Side-chain choices for a minibinder against a DUF1064 domain-containing protein

A tryptophan on a beta strand is the most distinctive residue at this site on the target, a bacterial DUF1064 domain-containing protein. It belongs to a surface made mostly of strands and rich in aromatic and aliphatic side chains, and the binder facing it is a helical minibinder of 71 residues. All the structures and outcomes here are computed, and none has been checked by experiment.

Target sequence: MPACDVKTQKPNKFHAVMCEADGIKFRSKKERRRYLELMALQNAGECWFLRQVPFYLPGNTKYVLDFLVFWKDGRQTFEDSKGKKTPMYIMKKKQVEALYPVRIVEP

Starting binder: SAYDELIEKLKEHGQDLFAKIIESLKDQLESMSPKKGAKIAIKLIKIALGAVDPKLSKEFVDELEERFKNQ

Here is the predicted structure of the unmutated complex.
């Protein structure tokens, strides 16, 4: 599946620029949009957040969480902006939720 | 840096995977104020170690709080 305005050809520098904000390259427009929303919330003092948080799994594999958000009321949310869920994504998500005290949500 | 020391101590206690997590997040943590970075690191320790090894989790939390206090 193409990300952002990526056509059926392989990604190149032009497509990477179309999915960028603040010098960060995103896999999709959905991820970029959530980043901008979180930046606005952070600037308003509502949260702090981390991007690309790795959760390591058996067999030398990992699940990379899009956003880990720390809200001012003390809550944390574990966000993933996947629009299309492959079988591999679904399996890794289940493994993370079984091994770590987290529940991954789609914002 | 404080995060390099945290990474090293985690490896010494057999917490290689959590050390990798901190190492991958180091640049983001260093881009924050020391106070905010320390608060987030403490939350990460509690998430990763709080249930598995509460004693070790408390030791790292206390150490980060003390280091932040002295800055």
């Amino acid at each position: 599946m193409p990300a952002c305005d990526v056509k059926t050809q392989k990604p190149n520098k032009f497509h990477a620029v179309m999915c960028e904000a603040d010098g960060i390259k995103f896999r999709s427009k959905k991820e970029r949009r959530r980043y901008l929303e979180l930046m606005a919330l952070q600037n308003a003092g509502e949260c702090w957040f981390l991007r690309q948080v790795p959760f390591y799994l058996p067999g030398n594999t990992k699940y990379v969480l899009d956003f880990l958000v720390f809200w001012k009321d003390g809550r944390q949310t574990f966000e993933d902006s996947k629009g299309k869920k492959t079988p591999m994504y679904i399996m890794k998500k289940k493994q993370v939720e079984a091994l770590y005290p987290v529940r991954i949500v789609e914002p | 840096s404080a995060y390099d020391e945290l990474i090293e101590k985690l490896k010494e206690h057999g917490q290689d995977l959590f050390a990798k997590i901190i190492e991958s997040l180091k640049d983001q943590l260093e881009s924050m104020s020391p106070k905010k970075g320390a608060k987030i690191a403490i939350k990460l320790i509690k998430i990763a170690l709080g249930a598995v090894d509460p004693k070790l989790s408390k030791e790292f939390v206390d150490e980060l709080e003390e280091r932040f206090k002295n800055q």

In the starting model, binder helix 2 places Leu17, Lys20 and Ile21 against target Tyr56, Ile21 and Ser24 against target Pro54, and Leu25 against target Val53. Binder Gln28 rests on target Leu50 and hydrogen bonds to the backbone of target Arg51. From helix 3, binder Lys36 meets the target's tryptophan, Trp48, while Ile40, Lys43, Leu44 and Ile47 between them cover target Leu50, Phe70 and Phe78. Each variant is made from, and compared with, the best design so far, which I call the incumbent.

The Lys36→Gln mutation boosts predicted affinity for the target. Both side chains lie against target Trp48 from helix 3, so the contacts alone don't explain the gain. Glutamine is shorter and uncharged, and its flat amide may sit more comfortably on the indole ring. Gln36 is carried forward.

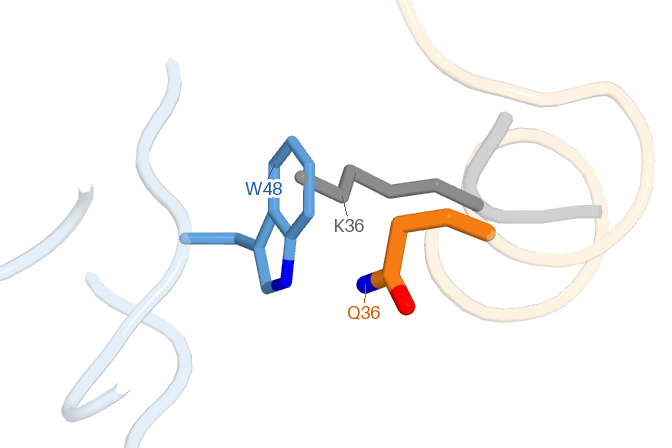
Binder Lys36→Gln beside target Trp48, with the old side chain in gray, the new one in orange and the target in blue. Dashes in these pictures mark polar contacts in a single prediction; the text follows the consensus of the predictions, so the two can differ.

Leu25→Trp on the binder: predicted binding is far down against the incumbent. Leucine sits against target Val53, whereas the tryptophan variant cannot be placed on the target with confidence. A likely reason is that the indole is too large for this spot on helix 2. Leu25 stays.

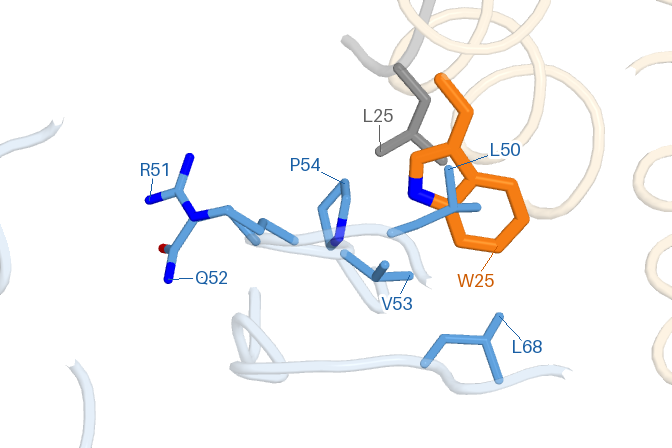
Binder Leu25→Trp with target Leu50, Arg51, Gln52, Val53, Pro54 and Leu68.

With Leu25→Asn and Ala48→Gln in place, the binder is predicted to underperform the incumbent. Asn25 gives up target Val53, touching Leu50 and hydrogen bonding to the Arg51 backbone instead. On helix 3, Ala48 only grazes target Tyr100, while Gln48 hydrogen bonds to the backbone of target Pro54 and leans on Phe55. Binder Ile47 also gains target Phe55 and Leu68, and binder Ala51 gains target Tyr100. The added contacts may fail to repay the cost of stripping water from two amides, though neither mutation can be blamed alone. Both are dropped.

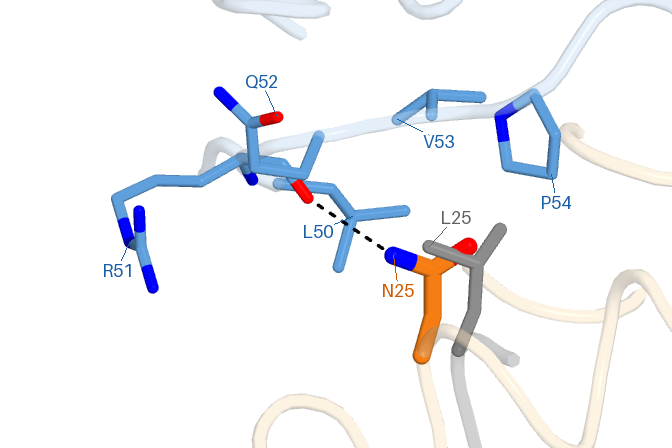
Binder Leu25→Asn with the target stretch from Leu50 to Pro54.

The Ile21→Asp mutation severely compromises modelled affinity. Isoleucine on helix 2 presses against the ring of target Tyr56, and with aspartate no reliable binding mode emerges. Presumably a short, charged side chain is a poor substitute for hydrocarbon next to that ring, so the incumbent stands.

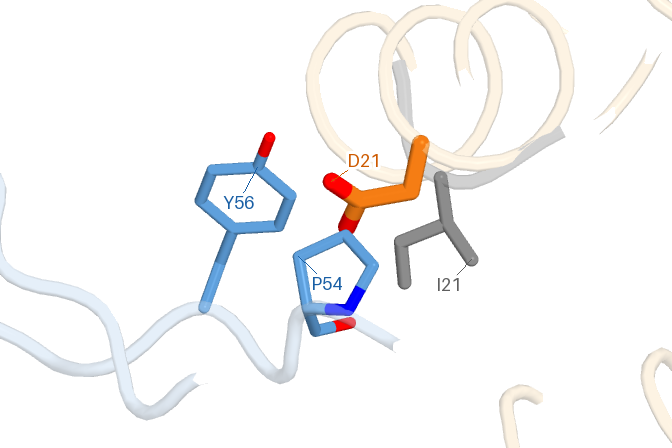
Binder Ile21→Asp, laid onto the earlier design's pose, with target Pro54 and Tyr56.

Leu17→Met on the binder: computed binding is about level with the incumbent. Methionine lies against target Tyr56 as leucine does, which suggests that this helix 2 contact does not depend on leucine's branched shape. With no clear gain, the mutation is not kept.

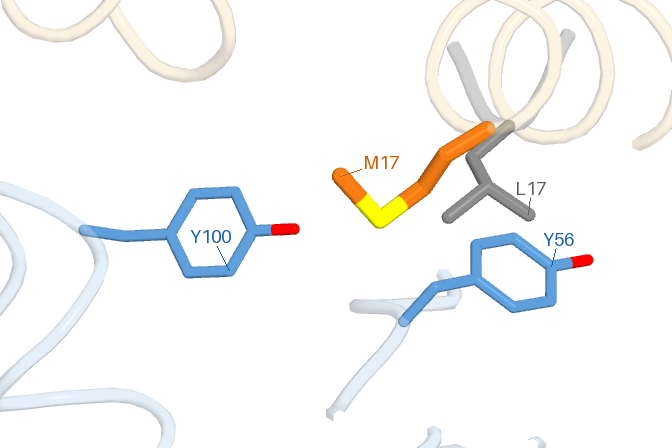
Binder Leu17→Met with target Tyr56 and Tyr100.

With Leu29→Tyr in place, the binder is expected to fall far short of the incumbent. Leu29, on helix 2, only brushes target Leu50, yet the tyrosine variant has no dependable docked position. So light a contact hardly explains the loss. The leucine may help hold the binder's own helices together in a space too tight for a phenol ring, and it is retained.

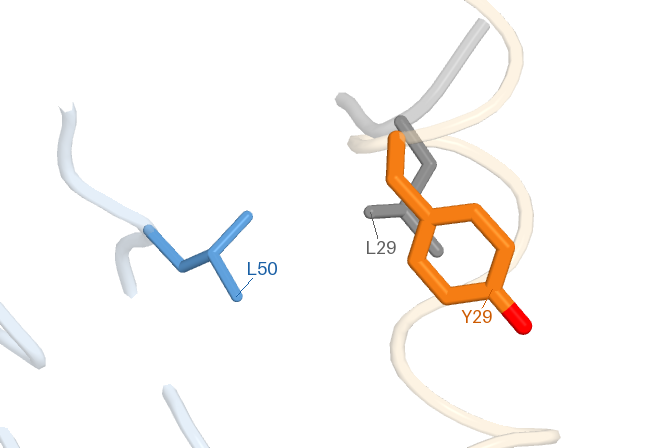
Binder Leu29→Tyr with target Leu50.

The Met32→Trp mutation sharply reduces predicted affinity and is discarded. Met32 lies in the loop between helices 2 and 3, just skimming target Phe49 and Leu50. With tryptophan, the binder's placement becomes uncertain. One possibility is that flexible methionine fits this turn in a way that a rigid double ring cannot.

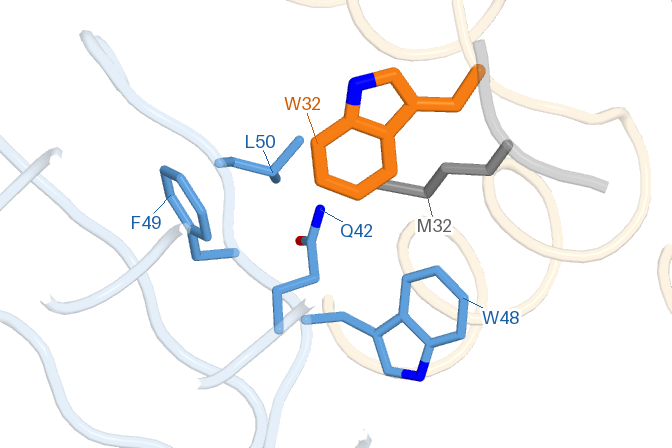
Binder Met32→Trp with target Gln42, Trp48, Phe49 and Leu50.

Gln28→Tyr and Ala48→Val on the binder: modelled binding drops far below the incumbent, and no convincing complex forms. Tyrosine removes the amide that hydrogen bonds to the backbone of target Arg51 and puts more bulk beside target Leu50. Valine, which favors helices less than alanine, replaces a residue barely in reach of target Tyr100. Losing the hydrogen bond is a plausible cause, but the two effects cannot be separated. Neither mutation is kept.

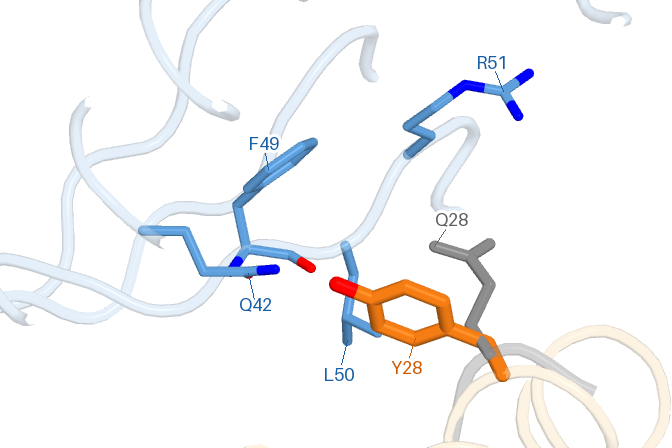
Binder Gln28→Tyr, laid onto the earlier design's pose, with target Gln42, Phe49, Leu50 and Arg51.

With Met32→Val and Leu44→Val in place, the binder is predicted to underperform the incumbent by a wide margin. Before the change, loop residue Met32 lightly touches target Phe49 and Leu50, and Leu44 on helix 3 sits against target Leu50. Afterward there is no trustworthy arrangement to inspect. Both valines are shorter than what they replace, so either or both may leave a gap around that target leucine. The incumbent is unchanged.

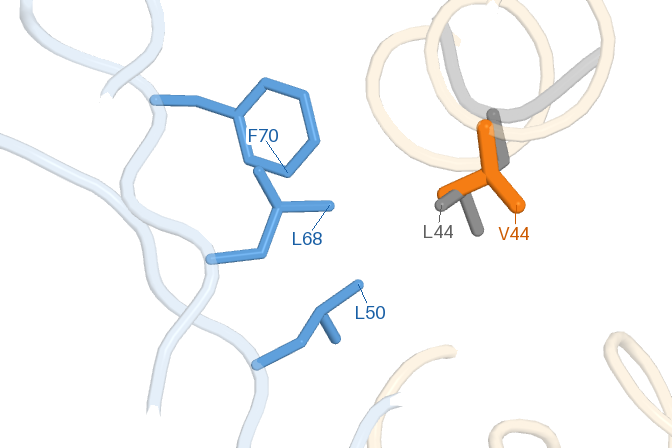
Binder Leu44→Val with target Leu50, Leu68 and Phe70.

The Leu25→Glu mutation badly compromises computed affinity. It puts a carboxylate where leucine meets target Val53, and the binder no longer settles clearly on the site. Taken with the tryptophan and asparagine variants, this suggests that position 25 needs a side chain that is both nonpolar and moderate in size. Leucine stays.

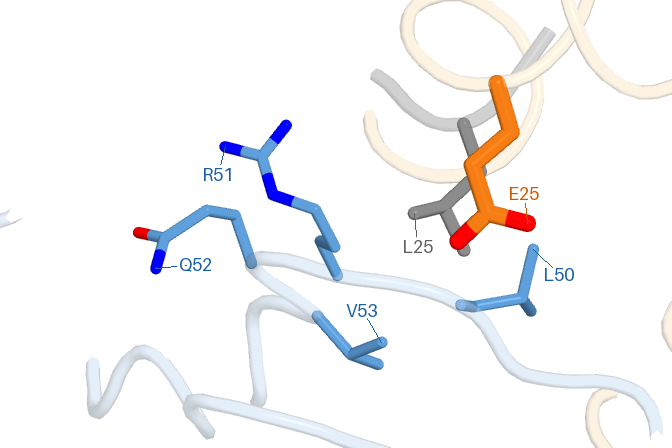
Binder Leu25→Glu, laid onto the earlier design's pose, with target Leu50, Arg51, Gln52 and Val53.

His13→Lys and Leu17→His on the binder: predicted binding is up on the incumbent. Position 13, in helix 1, makes no lasting contact with the target as either residue. His17 keeps the contact with target Tyr56, now with a polar ring, and elsewhere binder Ala51 comes to rest on target Tyr100. It is tempting to credit the histidine because it is at the interface, but Lys13 could act through the binder's fold or charge. Both mutations join Gln36 in the new incumbent.

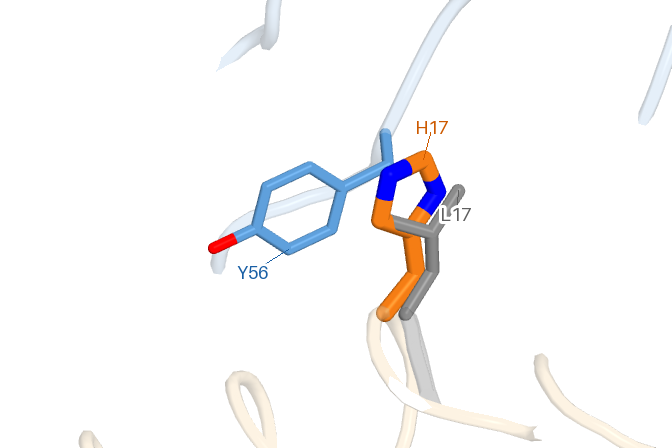
Binder Leu17→His with target Tyr56.

With Ile21→Arg and Met32→Glu in place, the binder is expected to underperform the incumbent. In the incumbent, Ile21 covers target Pro54 and Tyr56, and Met32 now lies against target Trp48. Neither charged replacement holds a consistent contact, and the binder docks differently. Both mutations trade a nonpolar contact for a group that prefers water, which probably accounts for the shift, though their shares are unknown. The pair is dropped.

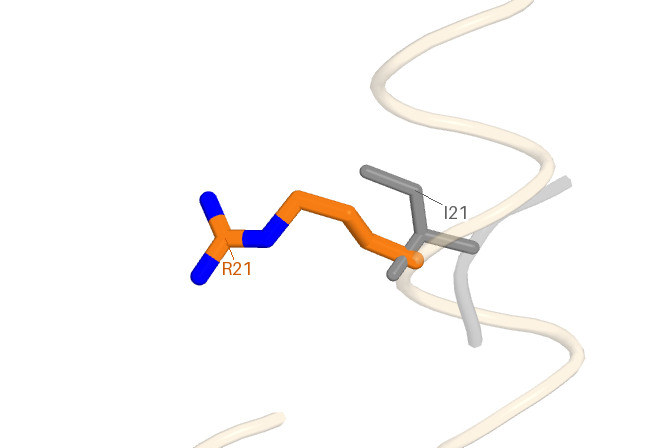
Binder Ile21→Arg, with the old binder laid onto the new pose and no target residue close enough to be drawn.

The Ile21→Val mutation boosts modelled affinity for the target. Valine is one carbon smaller but still reaches target Pro54 and Tyr56. Binder His17 gains a hydrogen bond to target Asn60, and binder Ala48 now sits against target Tyr100. My reading is that the smaller side chain lets the helices seat a little better while preserving the nonpolar character that aspartate and arginine lack. Val21 is carried forward.

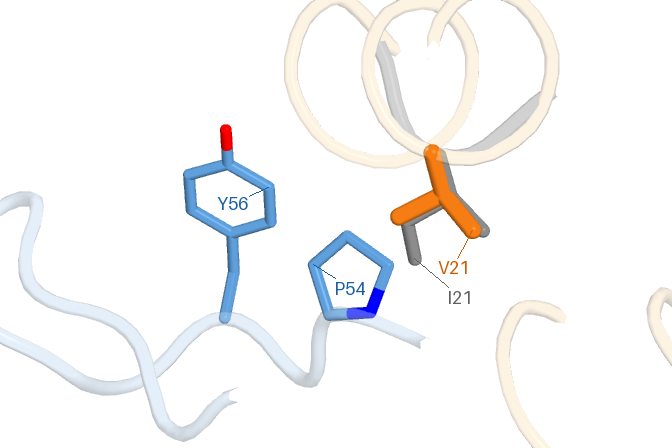
Binder Ile21→Val with target Pro54 and Tyr56.

His17→Gln on the binder: predicted binding is roughly flat against the incumbent. Glutamine reproduces both the contact with target Tyr56 and the hydrogen bond to target Asn60. A ring therefore seems unnecessary here, since an amide of similar reach can offer the same interactions. His17 remains.

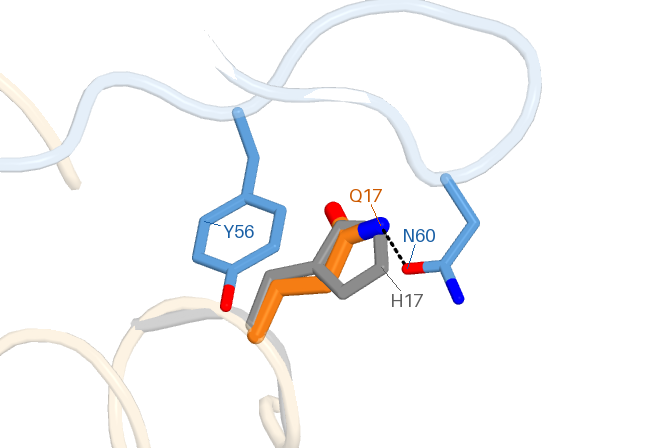
Binder His17→Gln with target Tyr56 and Asn60.

With His17→Met and Leu29→Ala in place, the binder is computed to fare far worse than the incumbent, and its position on the target is unresolved. Methionine is a poor replacement for histidine as a hydrogen bond partner of target Asn60, while alanine removes most of a side chain that only brushes target Leu50. Methionine is tolerated at 17 in an earlier background, so suspicion leans toward position 29 and the binder's internal packing, but this pair does not prove it. Neither is kept.

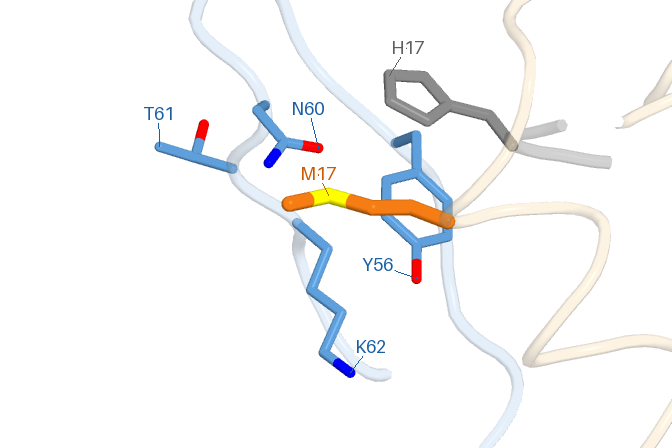
Binder His17→Met, laid onto the earlier design's pose, with target Tyr56, Asn60, Thr61 and Lys62.

The Leu44→Ile and Ala51→Trp mutations together greatly compromise predicted affinity. Both are on helix 3. Where leucine rests on target Leu50, Ile44 only grazes it and Phe70. Trp51 lies against target Pro101 in place of Tyr100, and binder Ala48 loses Tyr100 as well. The large indole may prop the helix away, or isoleucine's branching may fit poorly, or both. The incumbent stays.

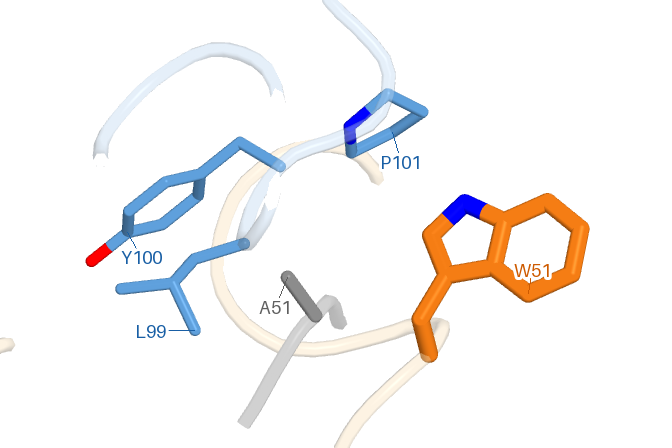
Binder Ala51→Trp with target Leu99, Tyr100 and Pro101.

The best design overall carries His13→Lys, Leu17→His, Ile21→Val and Lys36→Gln. It ranks far above the start in predicted binding, and its interface is modelled with confidence.

Its sequence: SAYDELIEKLKEKGQDHFAKVIESLKDQLESMSPKQGAKIAIKLIKIALGAVDPKLSKEFVDELEERFKNQ

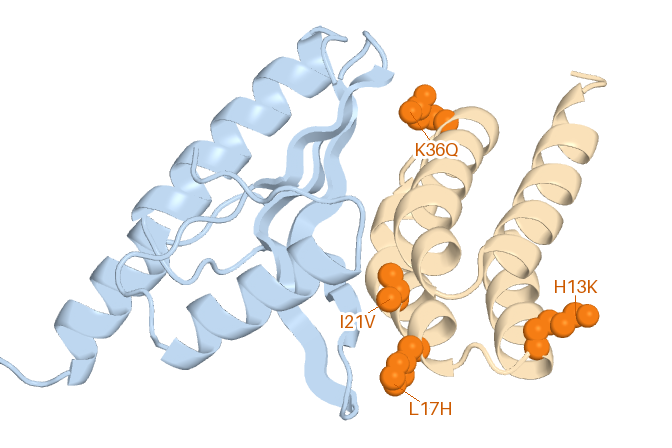
The whole final complex, with the target in pale blue, the binder in pale orange and the side chains that differ from the start as orange spheres.

For this target, the predictions favor two helices presenting modestly sized nonpolar side chains, with polar groups at a few positions. On binder helix 2, that means valine at 21 for target Pro54 and Tyr56, leucine at 25 for target Val53, and glutamine at 28 for target Leu50 and the Arg51 backbone. Binder position 17 is more permissive: histidine and glutamine both join Lys20 on target Tyr56 and hydrogen bond to target Asn60. Target Trp48 is met by binder Met32 and by position 36, where glutamine is preferred to lysine. Along helix 3, the favored design keeps Ile40, Lys43 and Leu44 over target Leu50 and Phe70, Ile47 on target Gln76 and Phe78, and small alanines at 48 and 51 against target Tyr100, although none of these is varied alone.

The predictions argue against charge at binder positions 21 and 25, and against large aromatics at 25, 29 and 32, even where the original residue scarcely reaches the target. On the weaker evidence of paired mutations, they also discourage shortening Leu29, putting beta-branched residues at 32 or 44, and adding bulk at 28, 48 or 51.